Shaping a minibinder against translation initiation factor IF-3

An arginine on a loop of the target stood out at this site, with acidic side chains from the binder gathered around its positive charge. The target was translation initiation factor IF-3 from Candidatus Spechtbacteria, and the binder was a three-helix miniprotein of 70 residues. All structures and binding effects here were computed, not measured.

The target sequence was: MSRIRHRKKPQEISVRRPPANHQIRVKEIRLIDENGVNKGIVATESAIRQAIDVGMDLVAIAPSATPPVARIVDLGKYMYELEKKERDTKKKQKDNNVVKGIRISMRMSSHDLEIQAQKLDGFLQKGNKVRVELMMRGREKALRDLADERIKTFLSLIQEPHKIEQEPQRQPRGLFLVISKT

The binder started as: SGVWMIFIDFMDAIRVNDTLDAMNTFDKFEEAFDRELEEAEKAGDEEAYEILEELYAYADKQYDAYMASQ

Predicted starting complex, target first:
Amino acid sequence: MSRIRHRKKPQEISVRRPPANHQIRVKEIRLIDENGVNKGIVATESAIRQAIDVGMDLVAIAPSATPPVARIVDLGKYMYELEKKERDTKKKQKDNNVVKGIRISMRMSSHDLEIQAQKLDGFLQKGNKVRVELMMRGREKALRDLADERIKTFLSLIQEPHKIEQEPQRQPRGLFLVISKT
Amino acid sequence: SGVWMIFIDFMDAIRVNDTLDAMNTFDKFEEAFDRELEEAEKAGDEEAYEILEELYAYADKQYDAYMASQ
Repeated sequence: MSRIRHRKKPQEISVRRPPANHQIRVKEIRLIDENGVNKGIVATESAIRQAIDVGMDLVAIAPSATPPVARIVDLGKYMYELEKKERDTKKKQKDNNVVKGIRISMRMSSHDLEIQAQKLDGFLQKGNKVRVELMMRGREKALRDLADERIKTFLSLIQEPHKIEQEPQRQPRGLFLVISKT
Repeated sequence: SGVWMIFIDFMDAIRVNDTLDAMNTFDKFEEAFDRELEEAEKAGDEEAYEILEELYAYADKQYDAYMASQ
């Protein structure tokens, strides 16, 4: 009598599931501890032991960074919260309740602006609200009048009936505004 | 909560494809980054300054790639 049923398929790892504990194959990582404190670059094995000492796991939140960035967190609770957030987000997208993003810049060509306006038209047709970000770099950040003219030009390219839900506001990378269908 | 915790929140928002949360957390990340970078500069802490600049470069690259995919 077989004591255990054999599973033929490898365990499928979600594309969103980060490497944890001994799945982290590098010798050193940047550690963010359970209190959110950057502990610097530490040996991966030492970080795993620190996680075990507090009853948690070491999780690579930025595995492509150099060195990878890892956090001490309860993996089960973390995955549960991520899965819940993902389910809520998919429900919003199915119901068209999610806000979409569009990025434009001070120096973007008129052709590229038209492409972004067409994307925005598509989002409005689906009933989405759209956050438009105007990226401003260096000394461009001081040119509010030109930024306002850029936004005005972009808005003129939108073909769907629309209204400004939130007027242009400052953010670190430039300005943003929120648009919805009339 | 410091720049590192906000960075984690930002990465989580991308992971679940929550575009509004990704935008909002990146804004908060930039505010915390500016504040902590200024603090590192005033303290003469070159190592902290360089670490923050590397973090920003990484986060900005992740944000640009994410927004381009939308």

A script chose the mutations, all in the binder, and made each mutant from the best design so far, which I'll call the parent sequence.

The first mutant combined I8V and D64A. In helix 1, I8 lay against the target's I32, I61 and R71, while D64 in helix 3 formed salt bridges with target R103 and R173. If tested, this mutant was expected to come out level with the parent sequence, which was kept. Valine lost touch with target I32, and alanine only grazed R103, suggesting that neither the I32 contact nor those salt bridges were essential.

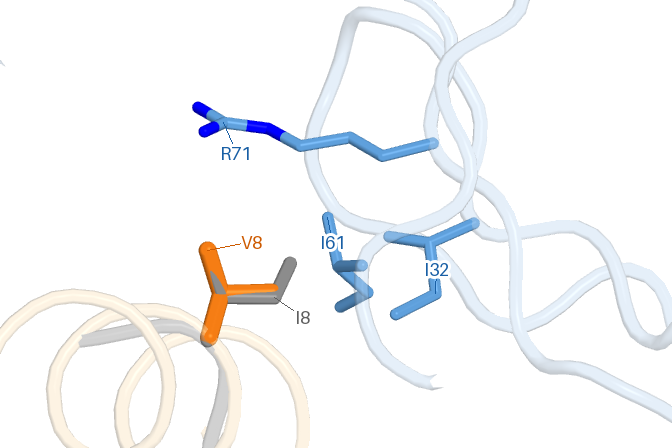
I8V is shown beside target I32, I61 and R71, with the old side chain gray, the new one orange and the target residues blue. Here and below, any dashes link polar atoms that lie close in one sampled model; a bond that most other predictions lack is treated as absent in the text.

Next came M5D with D12I, both in helix 1. M5 rested on target G36, and D12 sat against target Y78 and L82, hydrogen bonding to the tyrosine. Built from the parent sequence, this mutant was predicted to be by far the weaker binder, and it was dropped. It could not be placed reliably on the target, so there were no new contacts to interpret, and neither mutation could be blamed alone.

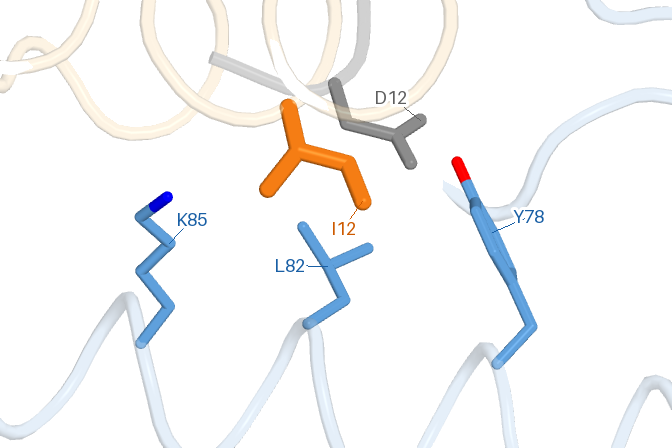
D12I is shown with target Y78, L82 and K85.

N17H and Q70W changed two loop residues. N17 only brushed target T89 and Q93, and Q70, at the binder's end, hardly reached target K119. The binder with both was a weaker predicted hit than the parent sequence and was set aside. Histidine met target I13, while tryptophan leaned on target K100 and hydrogen bonded through its backbone to K119. These added contacts did not explain the decline.

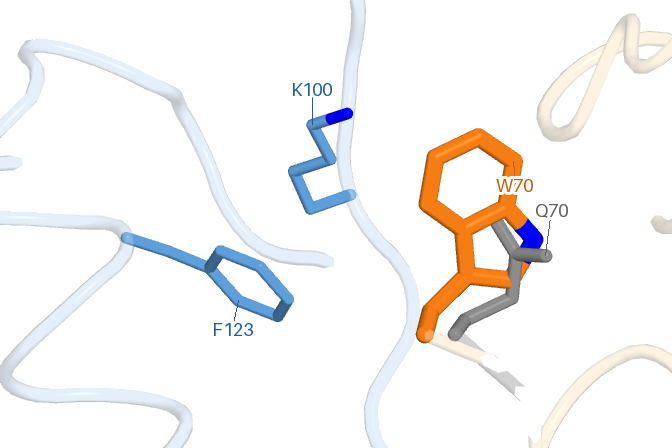
Q70W is shown with target K100 and F123.

D12S replaced only the aspartate that hydrogen bonded to target Y78 and lay against L82. The prediction was that it made the design bind far worse, so aspartate stayed. Serine scarcely reached either residue. Nearby, binder F7 lost target I61, although binder M5 and M11 picked up target R71 and I61, respectively. Serine can hydrogen bond, but it was probably too short to stand in for the carboxylate.

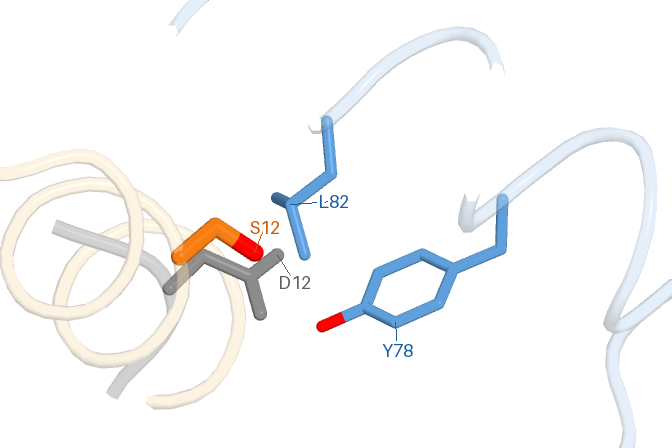
D12S is shown with target Y78 and L82.

D64N took the charge off the aspartate that paired with target R103 and R173. Put to a test, it was expected to finish even with the parent sequence, and it was not adopted. Asparagine made a hydrogen bond to target R103 in place of the salt bridges. As with alanine earlier, the charge seemed dispensable, perhaps because other binder acids lay close by.

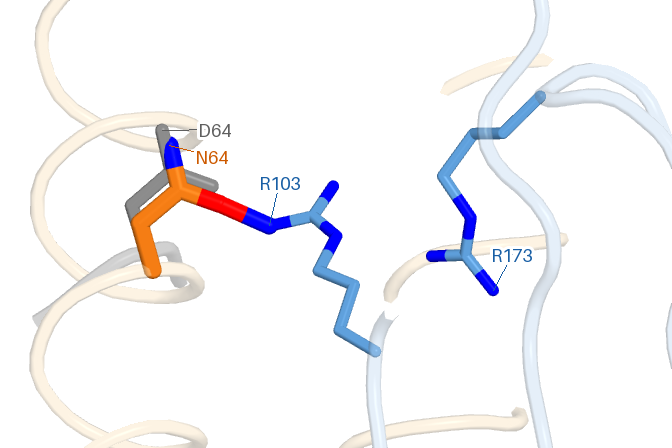
D64N is shown with target R103 and R173.

I8V then returned alongside Y56H. I8 touched target I32, I61 and R71, whereas Y56 in helix 3 only skimmed target R173. The resulting mutant was modelled as neither stronger nor weaker, leaving the parent sequence in place. Valine again held target I61 and R71, histidine found no lasting partner, and binder M23 gained target E133. A slightly smaller hydrophobic residue apparently sufficed at position 8.

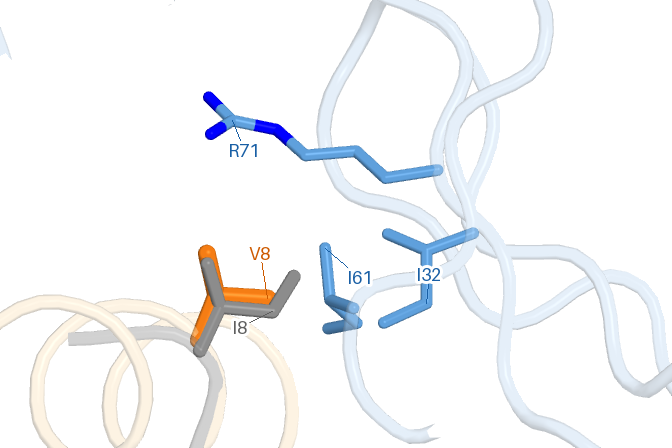
I8V is shown with target I32, I61 and R71.

Y58K changed a helix 3 tyrosine that covered target A62 and A65 and hydrogen bonded to S64. With lysine there, the binder was a far weaker predicted hit, and the mutation was discarded. Lysine kept target A65 and reached the backbone of T66, but gave up A62 and S64, and binder F7 lost target I61. A flexible, charged chain was probably a poor substitute for a flat ring over these small residues.

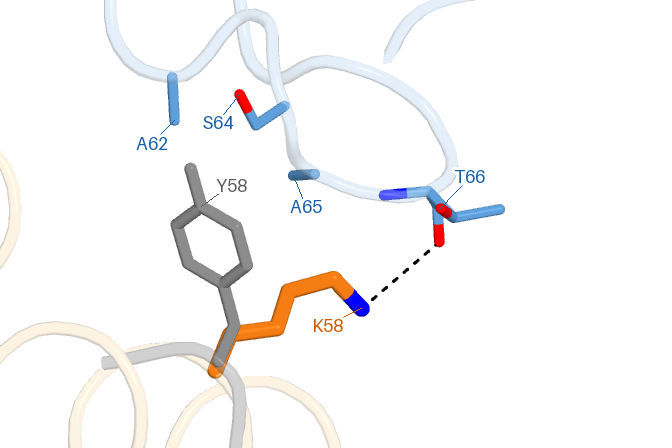
Y58K is shown with target A62, S64, A65 and T66.

I8R put arginine where isoleucine had nestled among target I32, I61 and R71. It was computed to make the design bind much worse, and isoleucine was retained. Of those partners, arginine touched only R71, bringing like charges together, and a new salt bridge from binder D60 to target R137 did not make up the difference. Since valine had been tolerated, the likely trouble was repulsion combined with lost hydrophobic packing.

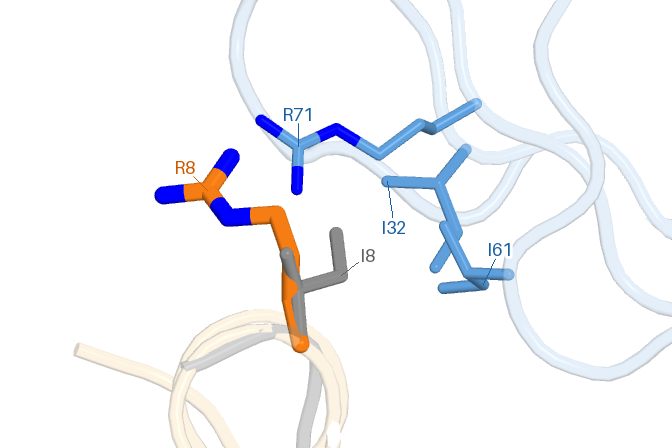
I8R is shown with target I32, I61 and R71.

In helix 2, E30Q neutralized a glutamate that lay along target P172 and R173 and formed a salt bridge with the arginine. In a test, it was expected to tie with the parent sequence, which stayed unchanged. Glutamine preserved the packing without the bridge. Binder F26 and D60 also lost target R173, while binder D18 gained a hydrogen bond to target T89 and binder E31 met target P172. Charge pairing with that loop arginine appeared to be optional.

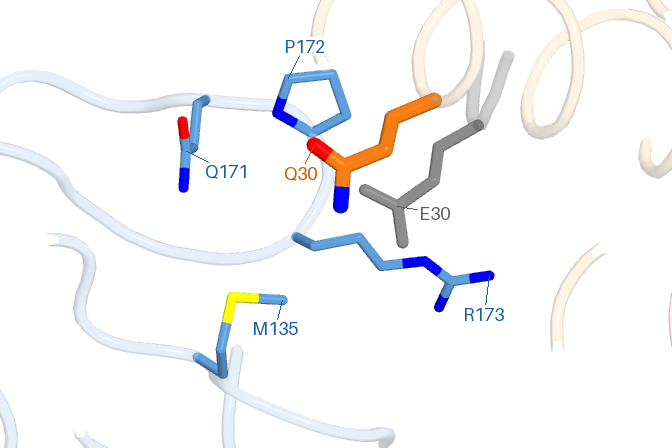
E30Q is shown with target M135, Q171, P172 and R173.

W4T exchanged the helix 1 tryptophan that spanned target R30, I32, N38 and V69. Made from the parent sequence, this mutant was predicted to be the weaker binder and went no further. Threonine touched target I32 and hydrogen bonded to N38, but missed R30 and V69, and binder F7 shifted from target I61 to V69. The new hydrogen bond probably could not replace the broad cover of the indole ring.

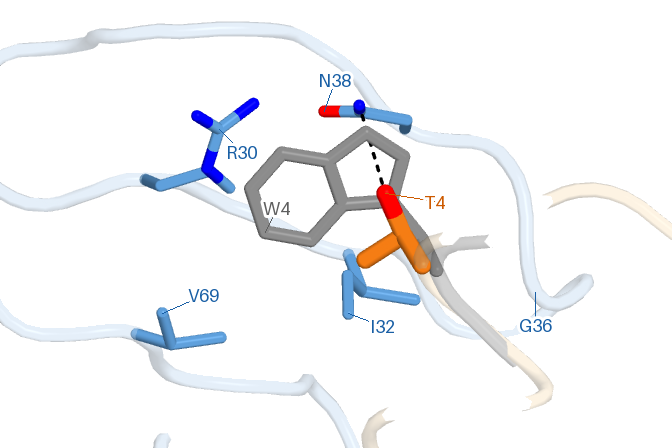
W4T is shown with target R30, I32, G36, N38 and V69.

I51E and Y58F came together in helix 3. I51 leaned on target R30, and Y58 lay over target A62 and A65 with a hydrogen bond to S64. The binder carrying both was a stronger predicted hit and became the parent sequence. Glutamate stayed against target R30, adding a salt bridge to it and a hydrogen bond to N38. Phenylalanine covered target A62, S64 and A65, and the backbones of binder M67 and A68 gained hydrogen bonds to target K119. Pairing charges while preserving the ring was a plausible explanation, though neither mutation was tried alone.

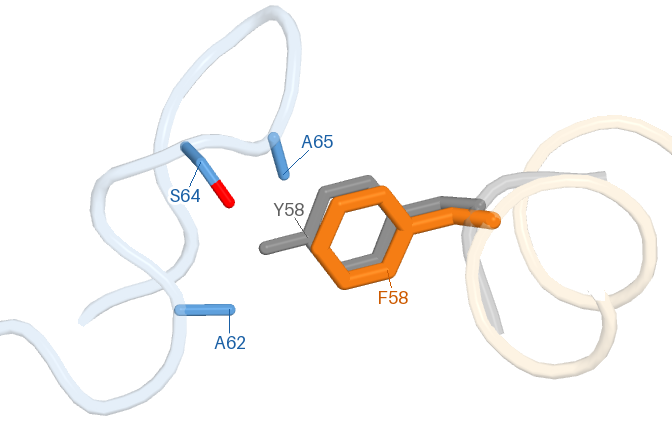
Y58F is shown with target A62, S64 and A65.

E51R and F58V revisited those positions, replacing the glutamate engaged with target R30 and N38 and the ring over target A62, S64 and A65. Together they were predicted to make the design bind far worse, and both were dropped. Arginine placed its positive charge near target R30, and valine reached only A65. Binder E54 paired with target R30 and binder D18 engaged target T89, while binder M5 lost target G36. Repulsion and the missing ring may both have contributed.

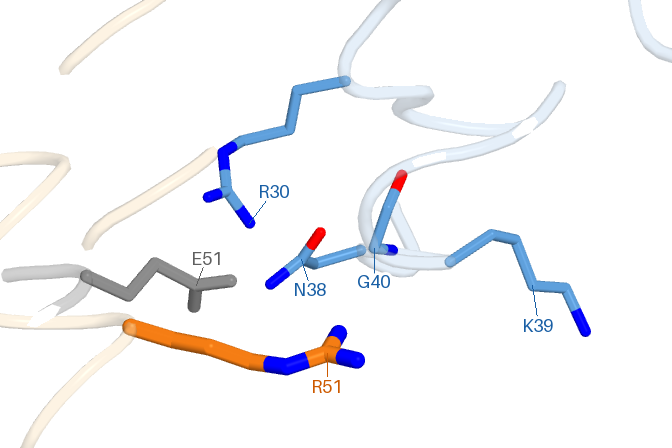
E51R is shown with target R30, N38, K39 and G40.

The following mutant joined E31L to Y63E. E31 in helix 2 touched target P172, and Y63 in helix 3 rested on target R103 and hydrogen bonded to E133. If tested, it was expected to come out about level with the parent sequence, so it was not carried forward. Leucine kept the proline contact, and glutamate formed salt bridges with target R103 and R173 but sat near the negative E133. Among other shifts, binder D60 lost its bridge to target R103, and the backbone bonds to target K119 disappeared. Gains and losses may have cancelled.

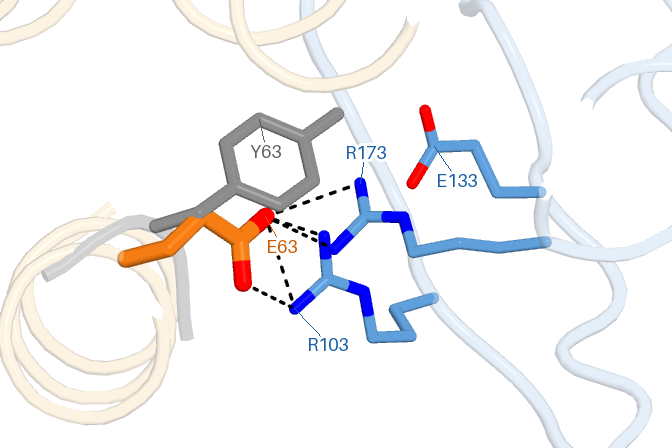
Y63E is shown with target R103, E133 and R173.

D34E was paired with E51K. D34 in helix 2 had no consistent target partner, whereas E51 engaged target R30 and N38. Derived from the parent sequence, this mutant was modelled as the weaker binder and was left behind. The new glutamate just grazed target P172, and lysine brought a positive charge close to target R30. That echo of E51R pointed to charge reversal as the likely cause, although both mutants carried a second change.

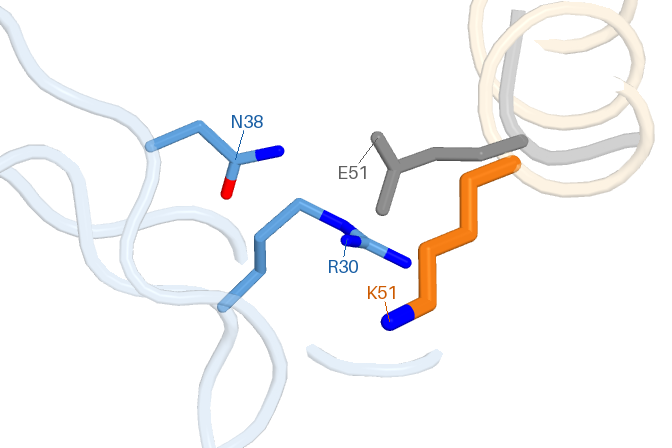
E51K is shown with target R30 and N38.

M23F altered a helix 2 methionine that sat against target G101 and R131. With phenylalanine, the binder was a stronger predicted hit and took over as the parent sequence. The ring kept those partners and extended across target V99 and K100, and binder D27 no longer lay close to the like charge of target E133. A broader, more rigid side chain probably fitted better over this strand, where glycine left room.

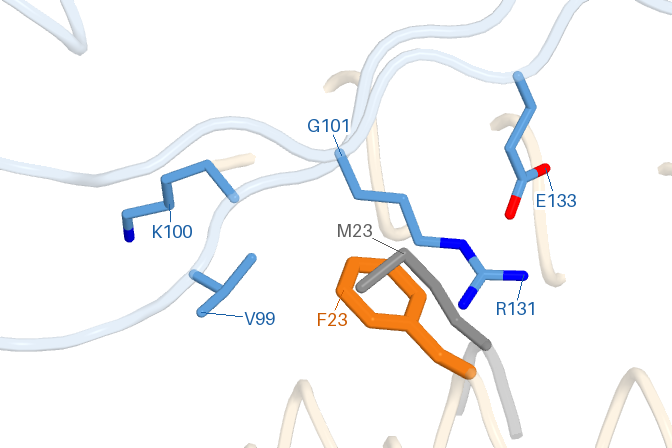
M23F is shown with target V99, K100, G101, R131 and E133.

One helical turn along, D27N neutralized the aspartate that formed a salt bridge with target R131. It was computed to make the design bind worse, so aspartate remained. Asparagine made only glancing contact with target R131, Q171 and P172. Binder D18 gained a salt bridge with target K92 and binder T19 met target V99, but these apparently could not replace the pairing with R131.

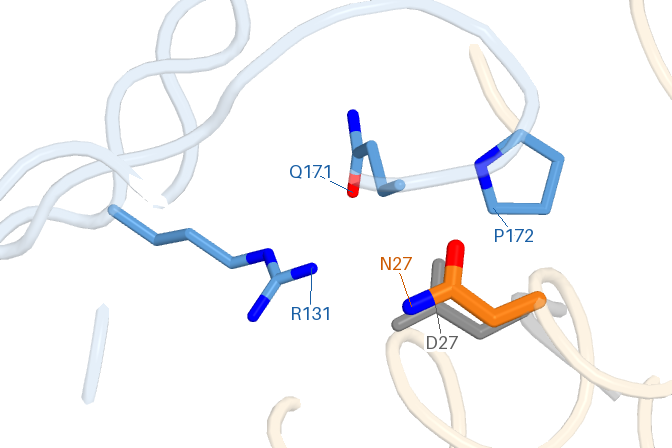
D27N is shown with target R131, Q171 and P172.

E30Q was then tried on this parent sequence, where glutamate still lay along target P172 and paired with R173. Were it tested, it was expected to finish level, and it was not kept. Glutamine held on to target P172 alone, again suggesting that this bridge to R173 contributed little.

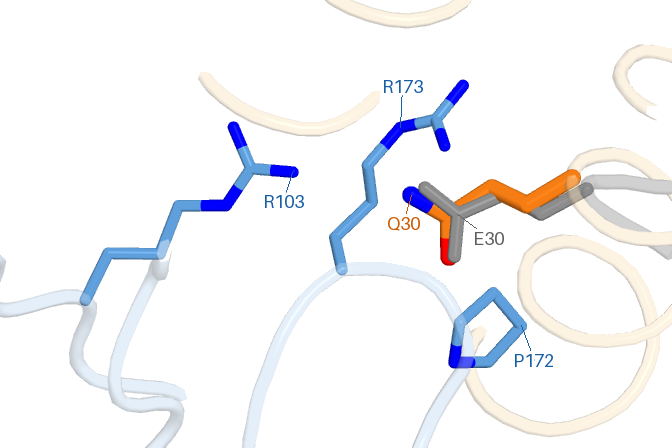
E30Q is shown with target R103, P172 and R173.

The best design overall carried I51E, Y58F and M23F. It was predicted to bind better than the starting design, with a confidently modelled interface.

Its sequence was: SGVWMIFIDFMDAIRVNDTLDAFNTFDKFEEAFDRELEEAEKAGDEEAYEELEELYAFADKQYDAYMASQ

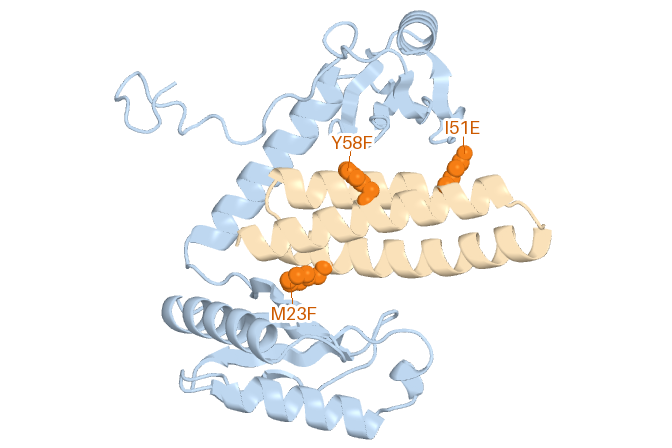
The whole final complex is shown with the target pale blue, the binder pale orange and the side chains changed by M23F, I51E and Y58F as orange spheres.

So what did this target want from a binder? In helix 1, the predictions favored a large aromatic at position 4 over target I32 and V69, a branched hydrophobic residue at 8 against target I61, and aspartate at 12 to meet target Y78. In helix 2, they favored phenylalanine at 23 across target V99 to G101 and a negative charge at 27 facing target R131. In helix 3, they favored glutamate at 51 beside target R30, together with an aromatic ring at 58 over target A62 and A65, with no need for its hydroxyl.

The predictions went against positive charges next to target R30 or R71, smaller side chains at binder positions 4 and 12, and loss of the ring at 58 or the charge at 27. Binder positions 30, 63 and 64, around target R103 and R173, were more forgiving. For all the acids gathered around that loop arginine, none of the salt bridges to it that were removed seemed essential to predicted binding.